Researcher: How does an antibody grip a surface where greasy helix side chains lie among charged residues, without burying a charge unpartnered? Our target is a bacterial Toprim domain-containing protein.

Target: MEIEDRRAEQILEVIKALHEVNRLVPIIVEGKRDRRALRSLGITGEVILLHGGKTIYEFCEDILKQHERFILLLDRDERGEALQKILSSYLKGHYEEFSLFRNILKSLCQSDIKEIEDLPALLRRLTGKPVESPVCPPLE

Starting Fv: VH: EVQLVESGGGLVQPGGSLRLSCAASGFDLSYSFIHWVRKAPGKGLEWVARIFAAVNNIRYADSVKGRFTISADTSKNTAYLQMNSLRAEDTAVYYCSRASARTGFAFAYWGQGTLVTVSS VL: DIQMTQSPSSLSASVGDRVTITCRASQDIRRILAWYQEKPGKAPKLLIYSATTLESGVPSRFSGSRSGTDFTLTISSLQPEDFATYYCQQYYSTLRTFGQGTKVEIK

Computed backbone of the complex, before any changes:
Amino acid sequence: MEIEDRRAEQILEVIKALHEVNRLVPIIVEGKRDRRALRSLGITGEVILLHGGKTIYEFCEDILKQHERFILLLDRDERGEALQKILSSYLKGHYEEFSLFRNILKSLCQSDIKEIEDLPALLRRLTGKPVESPVCPPLE
Amino acid sequence: EVQLVESGGGLVQPGGSLRLSCAASGFDLSYSFIHWVRKAPGKGLEWVARIFAAVNNIRYADSVKGRFTISADTSKNTAYLQMNSLRAEDTAVYYCSRASARTGFAFAYWGQGTLVTVSS
Amino acid sequence: DIQMTQSPSSLSASVGDRVTITCRASQDIRRILAWYQEKPGKAPKLLIYSATTLESGVPSRFSGSRSGTDFTLTISSLQPEDFATYYCQQYYSTLRTFGQGTKVEIK
């Protein structure tokens, strides 16, 4: 019980940190449900959906025209890991400093969820409460 | 306004220790990448370490691994560099810097620096 | 580690001269390259980031360019306050590295 509370607190702290970086660094996710889950957790910055209708190469070339840095939060299932590997190849140098978010969330979520869209539900289970945004109001 | 103020530099013998402080104001240090960069006499700039304090994510240059420890006290909005087993080649002005998301995490903000001299 | 080879190590120039400093990366770093100015007794100052973007408050006589792994800082008309040491820096890797510096001196 105390371990589950501590894990939930750590996840929420990562979300706060993610929110602050995301003010100026876009997050790449697989789909609309992932974006919706992040929005429900208080993420307000740019979230880019992995675009159907383009090759991964074309997608990466297009986003690199507008952004220098990216936070990759692909799902941890087989498809998401494959996409992560491909994106990592095309976006080399542009995402590695922000791999901390994916790696910490992977560690804290363990095998409980595999998709970003399930984060709010996981937090409800761990806390026993409705999910509230962990994000503090912006300074200034 | 963003400000970074270093302190704790001084004269120390080889093998000795010093702790540098970087007091931040105008932003929450917890949610920024805070770096230490040094400039040795007659040499250029060298990156030393960085911390993202909110989740205690840390990286070191190979030249200081095992001897230096970067940390932060978020309640004091202050980062630290604990330097142990100091060597003559660690003599430098040490700067703290905040990498800015606006600049793609180039070093947009710098403190004034603090001098560390390692000499017999 | 990514090595940044900066040239020249020093140069002498007169006020009004066009000054060019080059920096070569040991591997592809995209455009993730910054230029800093350092004056004696003062902290480094960011001039250019993302290879070509001028930092706020930096005079327009400064410009940056990229061709592959070669990067250039240009001062179009050198002013008295521009006598300083200039560093390039890659921030492509989490292990950041600087060029060795170029000292610009008055002729």

Modeller: The structures and binding effects are all computed, and none has been tested experimentally. Numbering runs sequentially along each chain. Binder residues carry VH or VL, and unlabelled ones are the target's.

Researcher: VH Phe33 rests on Leu100, and VH Arg50 grazes Glu97 and Leu100. Is predicted binding worse or better with VH Phe33→Asn + VH Arg50→Trp?

Modeller: Far worse, with no reliable pose. Asparagine offers leucine little greasy surface, and tryptophan replaces a charge with bulk, so either could be responsible.

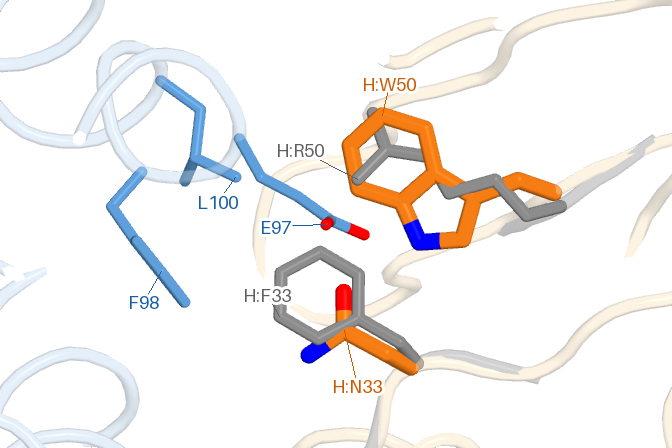
VH Phe33→Asn + VH Arg50→Trp laid onto the earlier pose near Glu97, Phe98 and Leu100, with old side chains gray, new ones orange and target residues blue. The close-ups each come from a single predicted structure, whose polar contacts are dashed; only those that persist from model to model count as bonds in the text.

Researcher: VH Ala54 brushes Glu13 and Ala17. VL Tyr92 lies against Gly93 and hydrogen-bonds to the Lys92 backbone. Does VH Ala54→Val + VL Tyr92→Val improve binding?

Modeller: No, it is predicted to bind far worse, and its placement is uncertain. Valine lacks tyrosine's reach and hydroxyl, and might also crowd the helix beside VH position 54.

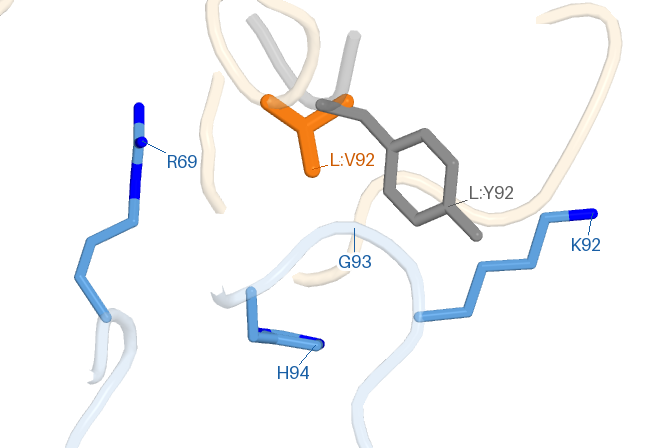
VL Tyr92→Val near Arg69, Lys92, Gly93 and His94.

Researcher: VH Tyr31 covers Lys16, Ala17 and Glu20, while VH Phe33 meets Leu100. Is VH Tyr31→Val + VH Phe33→Arg a poorer binder than the baseline?

Modeller: Yes, much poorer in the prediction, without a dependable pose. Both rings go, and putting a charge beside leucine may compound the lost packing.

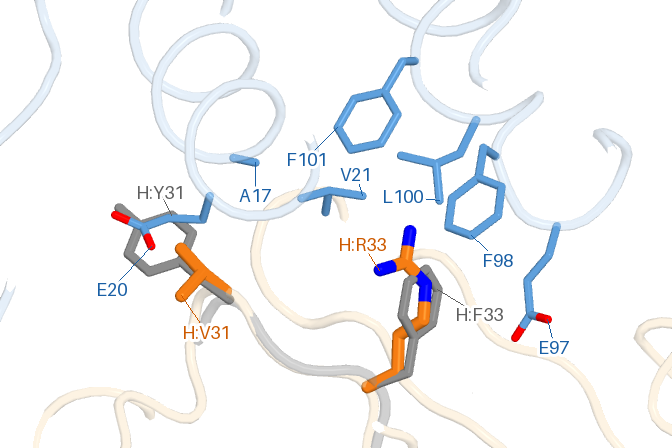
VH Tyr31→Val + VH Phe33→Arg laid onto the earlier pose near Ala17, Glu20, Phe98 and Leu100.

Researcher: Take VH Tyr31→Arg + VH Ala101→Ile. The tyrosine lies along that same helix, and the alanine touches Leu24. Does this design bind more tightly or more loosely?

Modeller: Far more loosely, the model predicts, and it finds no convincing placement. Arginine could in principle pair with Glu20, but it may miss the ring's packing, or isoleucine may be too large beside Leu24.

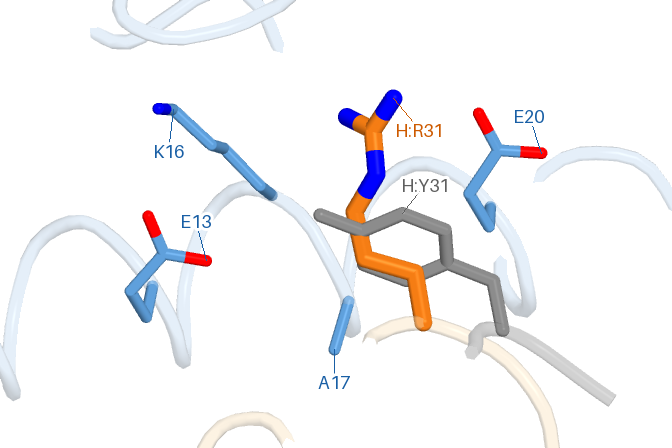
VH Tyr31→Arg near Glu13, Lys16, Ala17 and Glu20.

Researcher: VH Ser30 has no steady contact, and VL Tyr91 makes a backbone hydrogen bond to Arg69. Which way does binding move with VH Ser30→Arg + VL Tyr91→Ile?

Modeller: Upward in the prediction, so this becomes the baseline. VH Arg30 forms a salt bridge with Glu13, and VL Ile91 keeps the backbone bond. The pose shifts, bringing VH Phe52 against Leu100 and VL Ile32 against Gly93. The charge pair and added packing plausibly help, though neither change is isolated.

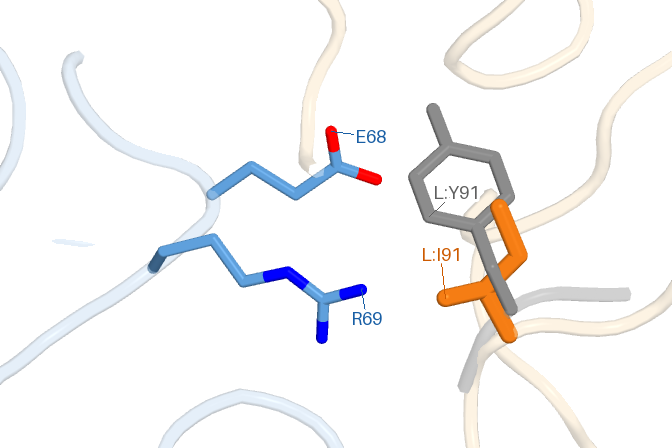
VL Tyr91→Ile near Glu68 and Arg69.

Researcher: VH Tyr31 now also hydrogen-bonds to Glu13, and VL Ile32 touches Glu68, Gly93 and His94. Is binding worse or better with VH Tyr31→Asp + VL Ile32→His?

Modeller: Predicted binding is far worse, and the pose is unresolved. Aspartate would put negative charge near Glu13 and Glu20, while histidine makes a greasy contact more polar.

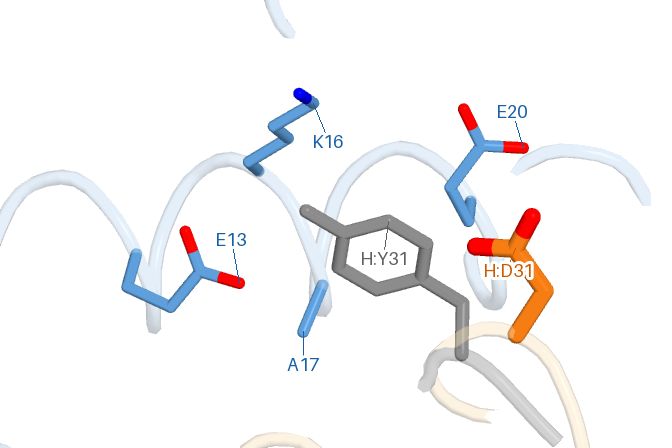
VH Tyr31→Asp laid onto the earlier pose near Glu13, Lys16, Ala17 and Glu20.

Researcher: VH Gly104 makes a backbone hydrogen bond to Arg69, and VL Arg31 skims Leu64 and Glu68. Does VH Gly104→Leu + VL Arg31→Leu help?

Modeller: No, computed binding drops sharply, with no trustworthy pose. Leucines may be poor partners for the charged Glu68 and Arg69, especially once a positive charge near the glutamate is gone.

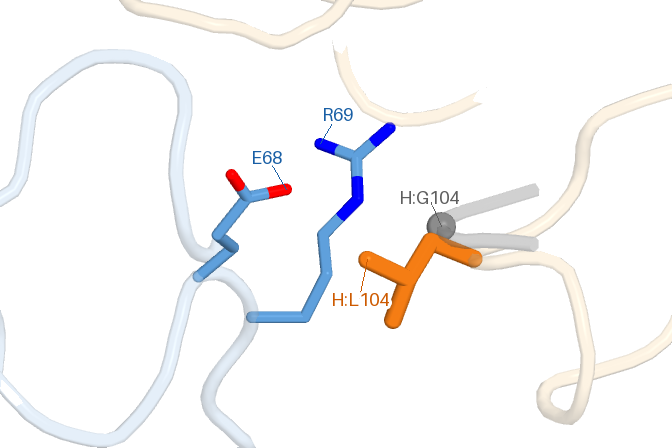
VH Gly104→Leu near Glu68 and Arg69.

Researcher: VH Ile58 makes no lasting contact, and VL Ile91 bonds to Arg69 through its backbone. Is VH Ile58→Phe + VL Ile91→Tyr a poorer binder?

Modeller: No, it is predicted to be better, and both changes carry forward. VH Phe58 has no steady contact either, the restored VL Tyr91 keeps the backbone bond, and VL Arg96 comes near the like-charged Arg69. These contacts don't explain the gain.

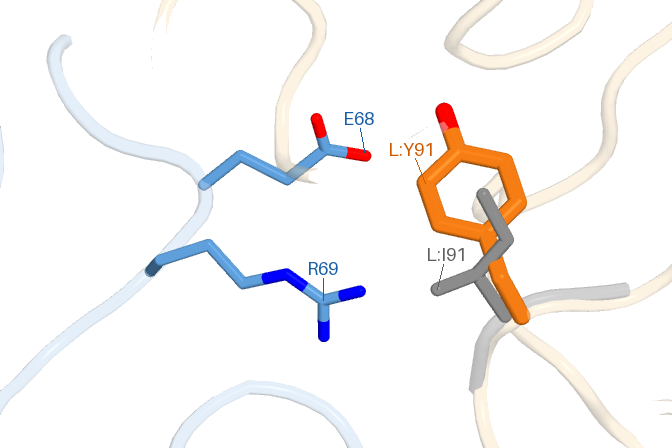
VL Ile91→Tyr near Glu68 and Arg69.

Researcher: VH Asp28 has no regular partner, while VH Val55 nestles against Val14 and Ile104. Does VH Asp28→Phe + VH Val55→Gln bind more tightly or more loosely?

Modeller: Much more loosely, by prediction. VH Phe28 finds no partner, and VH Gln55 touches Val14, Leu100 and Ile104. A polar amide among these greasy residues probably gives up water without compensation, though the other change may contribute.

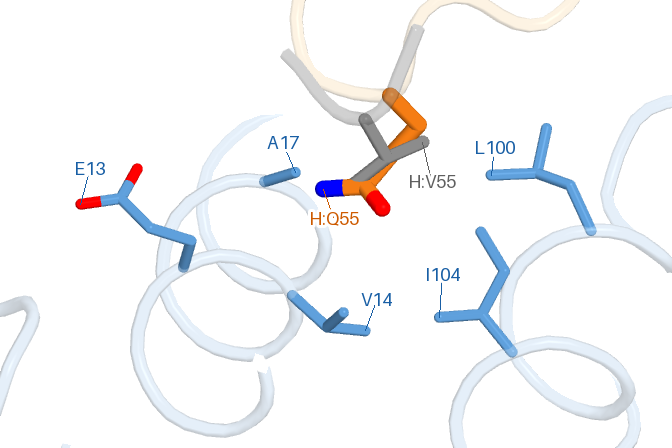
VH Val55→Gln near Val14, Leu100 and Ile104.

Researcher: VH Asn57 contacts Leu100, and VL Thr94 sits against Glu96 and Glu97. Which way does VH Asn57→Phe + VL Thr94→Leu move binding?

Modeller: Steeply downward in the model. VH Phe57 lands on Glu20 and Val21, VL Leu94 lands on Glu20 and Arg23, and VH Phe33 leaves Phe98 and Leu100. Such different partners suggest that the larger side chains displace the antibody.

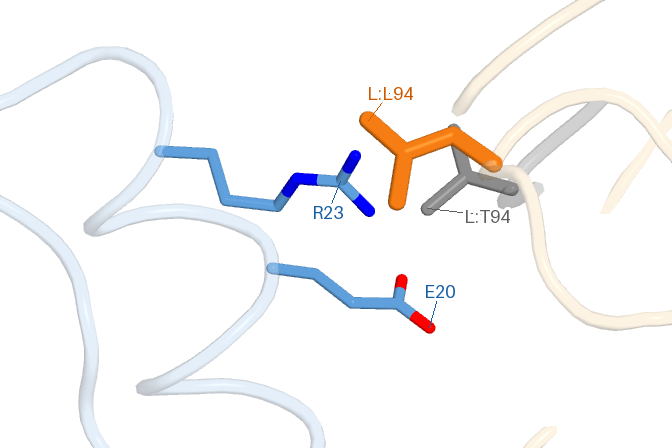
VL Thr94→Leu near Glu20 and Arg23, with the old binder laid onto the new pose.

Researcher: VL Arg31 lightly touches Glu68, and VL Tyr92 lies over Lys92 and Gly93. Is binding worse or better with VL Arg31→Tyr + VL Tyr92→Leu?

Modeller: Worse, as modelled. VL Tyr31 still only grazes Glu68. VL Leu92 meets Gly93 and His94 and makes a backbone hydrogen bond to Arg69. VL Arg30 gains Leu64 but loses its hydrogen bond to His94, while Glu97 loses its VH Phe33 contact and its VH Arg50 salt bridge. Together the losses may outweigh the gains.

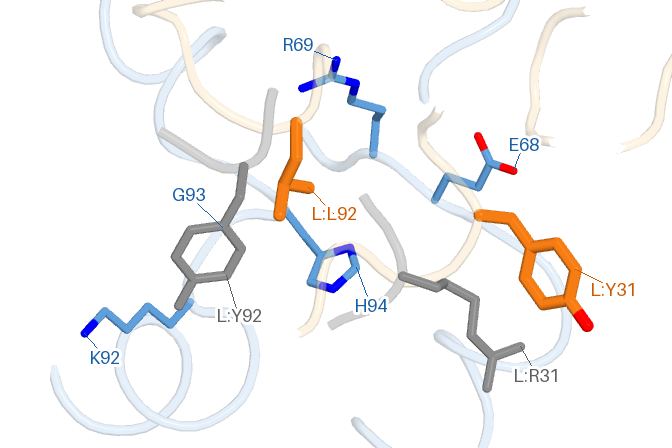
VL Arg31→Tyr + VL Tyr92→Leu near Glu68, Arg69, Lys92, Gly93 and His94.

Researcher: VH Tyr31 bonds to Glu13 and covers Lys16, Ala17 and Glu20. VH Phe52 spans Ala17, Val21, Leu100 and Phe101. Does VH Tyr31→Ala + VH Phe52→Met improve binding?

Modeller: No, predicted binding falls a long way. VH Ala31 keeps only Glu20, VH Met52 keeps only Ala17, and VL Thr94 loses Glu96. The replacements seem unable to cover the helical surface as the rings do.

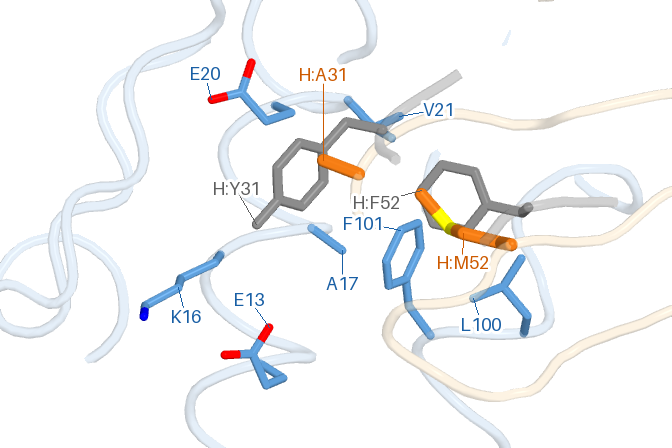
VH Tyr31→Ala + VH Phe52→Met near Glu13, Ala17, Glu20, Val21, Leu100 and Phe101.

Researcher: VH Arg50 forms a salt bridge with Glu97, and VL Thr94 touches Glu96 and Glu97. Is VH Arg50→Tyr + VL Thr94→His a poorer binder?

Modeller: Yes, far poorer by prediction, with no settled pose. The design removes a positive charge and adds rings beside an acidic loop, so charge or crowding could be the cause.

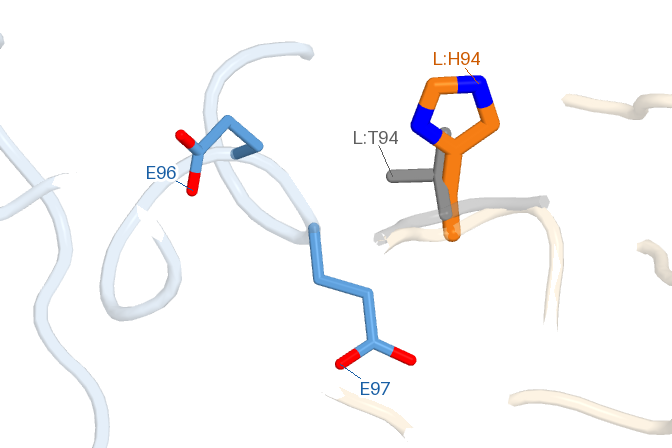
VL Thr94→His near Glu96 and Glu97.

Researcher: VH Gly104 has its backbone bond to Arg69, and VH Phe105 contacts Val25, Arg69 and Phe98. Does VH Gly104→Glu + VH Phe105→Met bind more tightly or more loosely?

Modeller: More tightly in the prediction, making it the baseline. VH Glu104 keeps the backbone bond and lies against Arg69 and Glu68, despite sharing the latter's charge. VH Met105 retains Arg69 and Phe98 but not Val25. VL Arg31 gains a salt bridge with Glu68, and VL Arg30 a hydrogen bond to the Lys92 backbone. These may outweigh Glu97 losing its VH Phe33 contact and VH Arg50 salt bridge, but neither change can be credited alone.

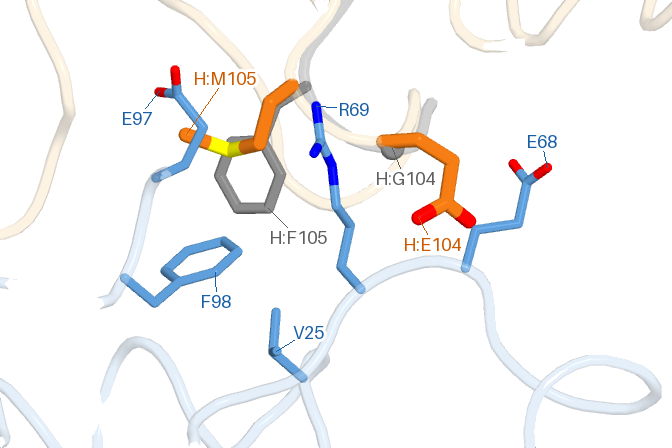
VH Gly104→Glu + VH Phe105→Met near Val25, Glu68, Arg69 and Phe98.

Researcher: VH Phe52 spans Ala17, Val21, Leu100 and Phe101. VL Arg96 pairs with Glu97 but sits close to Arg69. Which way does binding go with VH Phe52→Gly + VL Arg96→Leu?

Modeller: Far downward, the model says, and no pose is credible. Glycine presumably leaves a hydrophobic gap, while leucine removes the salt bridge along with any repulsion.

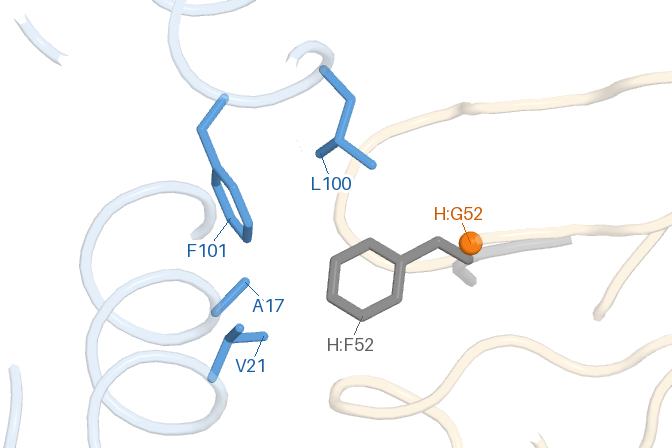
VH Phe52→Gly laid onto the earlier pose near Ala17, Val21, Leu100 and Phe101.

Researcher: VH Arg30 now only brushes Glu13, and VH Ala54 skims Glu13 and Ala17. Is binding worse or better with VH Arg30→Leu + VH Ala54→Tyr?

Modeller: Far worse in the prediction, with no reliable placement. Tyrosine may not fit so near the helix, and even a loosely held arginine may supply useful attraction to Glu13.

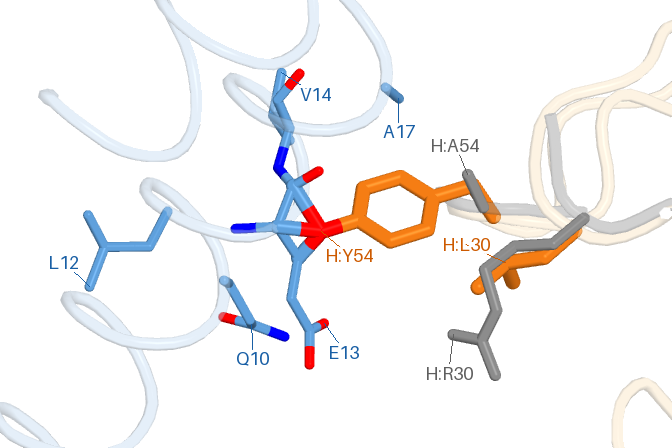
VH Arg30→Leu + VH Ala54→Tyr near Glu13, Val14 and Ala17.

Researcher: VH Phe33 rests against Phe98 and Leu100, and VH Arg30 has that light contact with Glu13. Does VH Arg30→Tyr + VH Phe33→Leu bind better?

Modeller: No, it is expected to bind far worse, and the pose is indeterminate. Leucine is greasy but may not reproduce the ring's shape, and the charge near Glu13 is again missing.

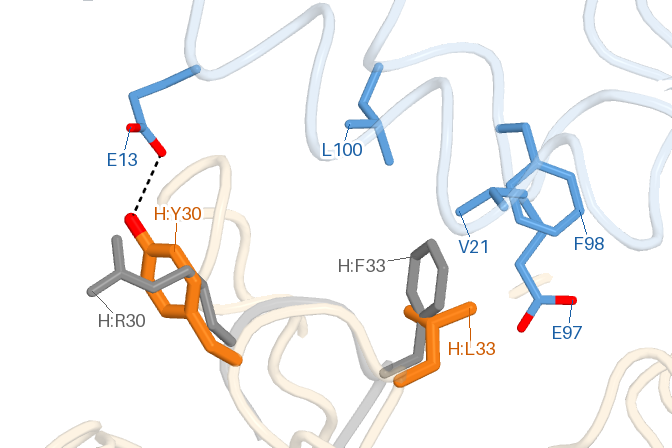
VH Arg30→Tyr + VH Phe33→Leu near Glu13, Phe98 and Leu100.

Researcher: Which design comes out best overall?

Modeller: The one carrying VH Ser30→Arg + VH Ile58→Phe + VH Gly104→Glu + VH Phe105→Met, with VL back at its starting sequence. It is predicted to bind far better than the start, with a confidently modelled interface.

Final Fv: VH: EVQLVESGGGLVQPGGSLRLSCAASGFDLRYSFIHWVRKAPGKGLEWVARIFAAVNNFRYADSVKGRFTISADTSKNTAYLQMNSLRAEDTAVYYCSRASARTEMAFAYWGQGTLVTVSS VL: DIQMTQSPSSLSASVGDRVTITCRASQDIRRILAWYQEKPGKAPKLLIYSATTLESGVPSRFSGSRSGTDFTLTISSLQPEDFATYYCQQYYSTLRTFGQGTKVEIK

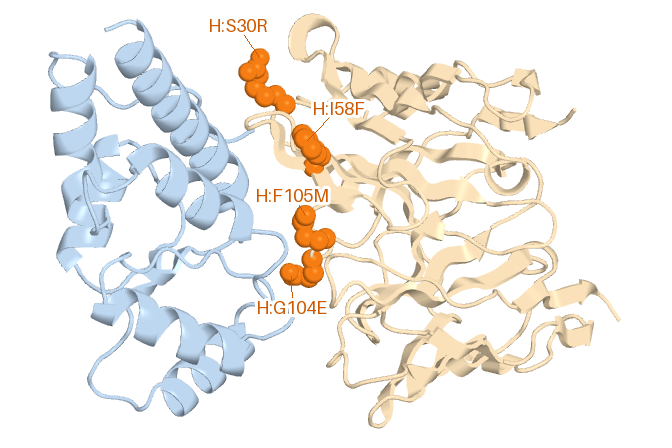
The final complex, with the target pale blue, the binder pale orange and side chains that differ from the start as orange spheres.

Researcher: What does this target want from a binder?

Modeller: Since the changes come in pairs, each preference is an inference. On the helices, the predictions favor aromatic and greasy side chains: VH Tyr31 along Glu13 to Glu20, VH Phe33 against Phe98 and Leu100, VH Phe52 across Ala17, Val21, Leu100 and Phe101, and compact VH Val55 against Val14 and Ile104.

Around that core they favor arginine near acids, with VH Arg30 by Glu13, VL Arg31 at Glu68 and VL Arg96 at Glu97. The target's loops take hydrogen bonds from VL Arg30 and packing from VL Tyr92, while VH Glu104 and VL Tyr91 hold Arg69 through backbone bonds, with VH Met105 alongside.

The predictions argue against replacing the rings at VH 31, 33 and 52, placing polar groups in the greasy patch, or enlarging VH Ala54, VH Asn57, VH Ala101 and VL Thr94.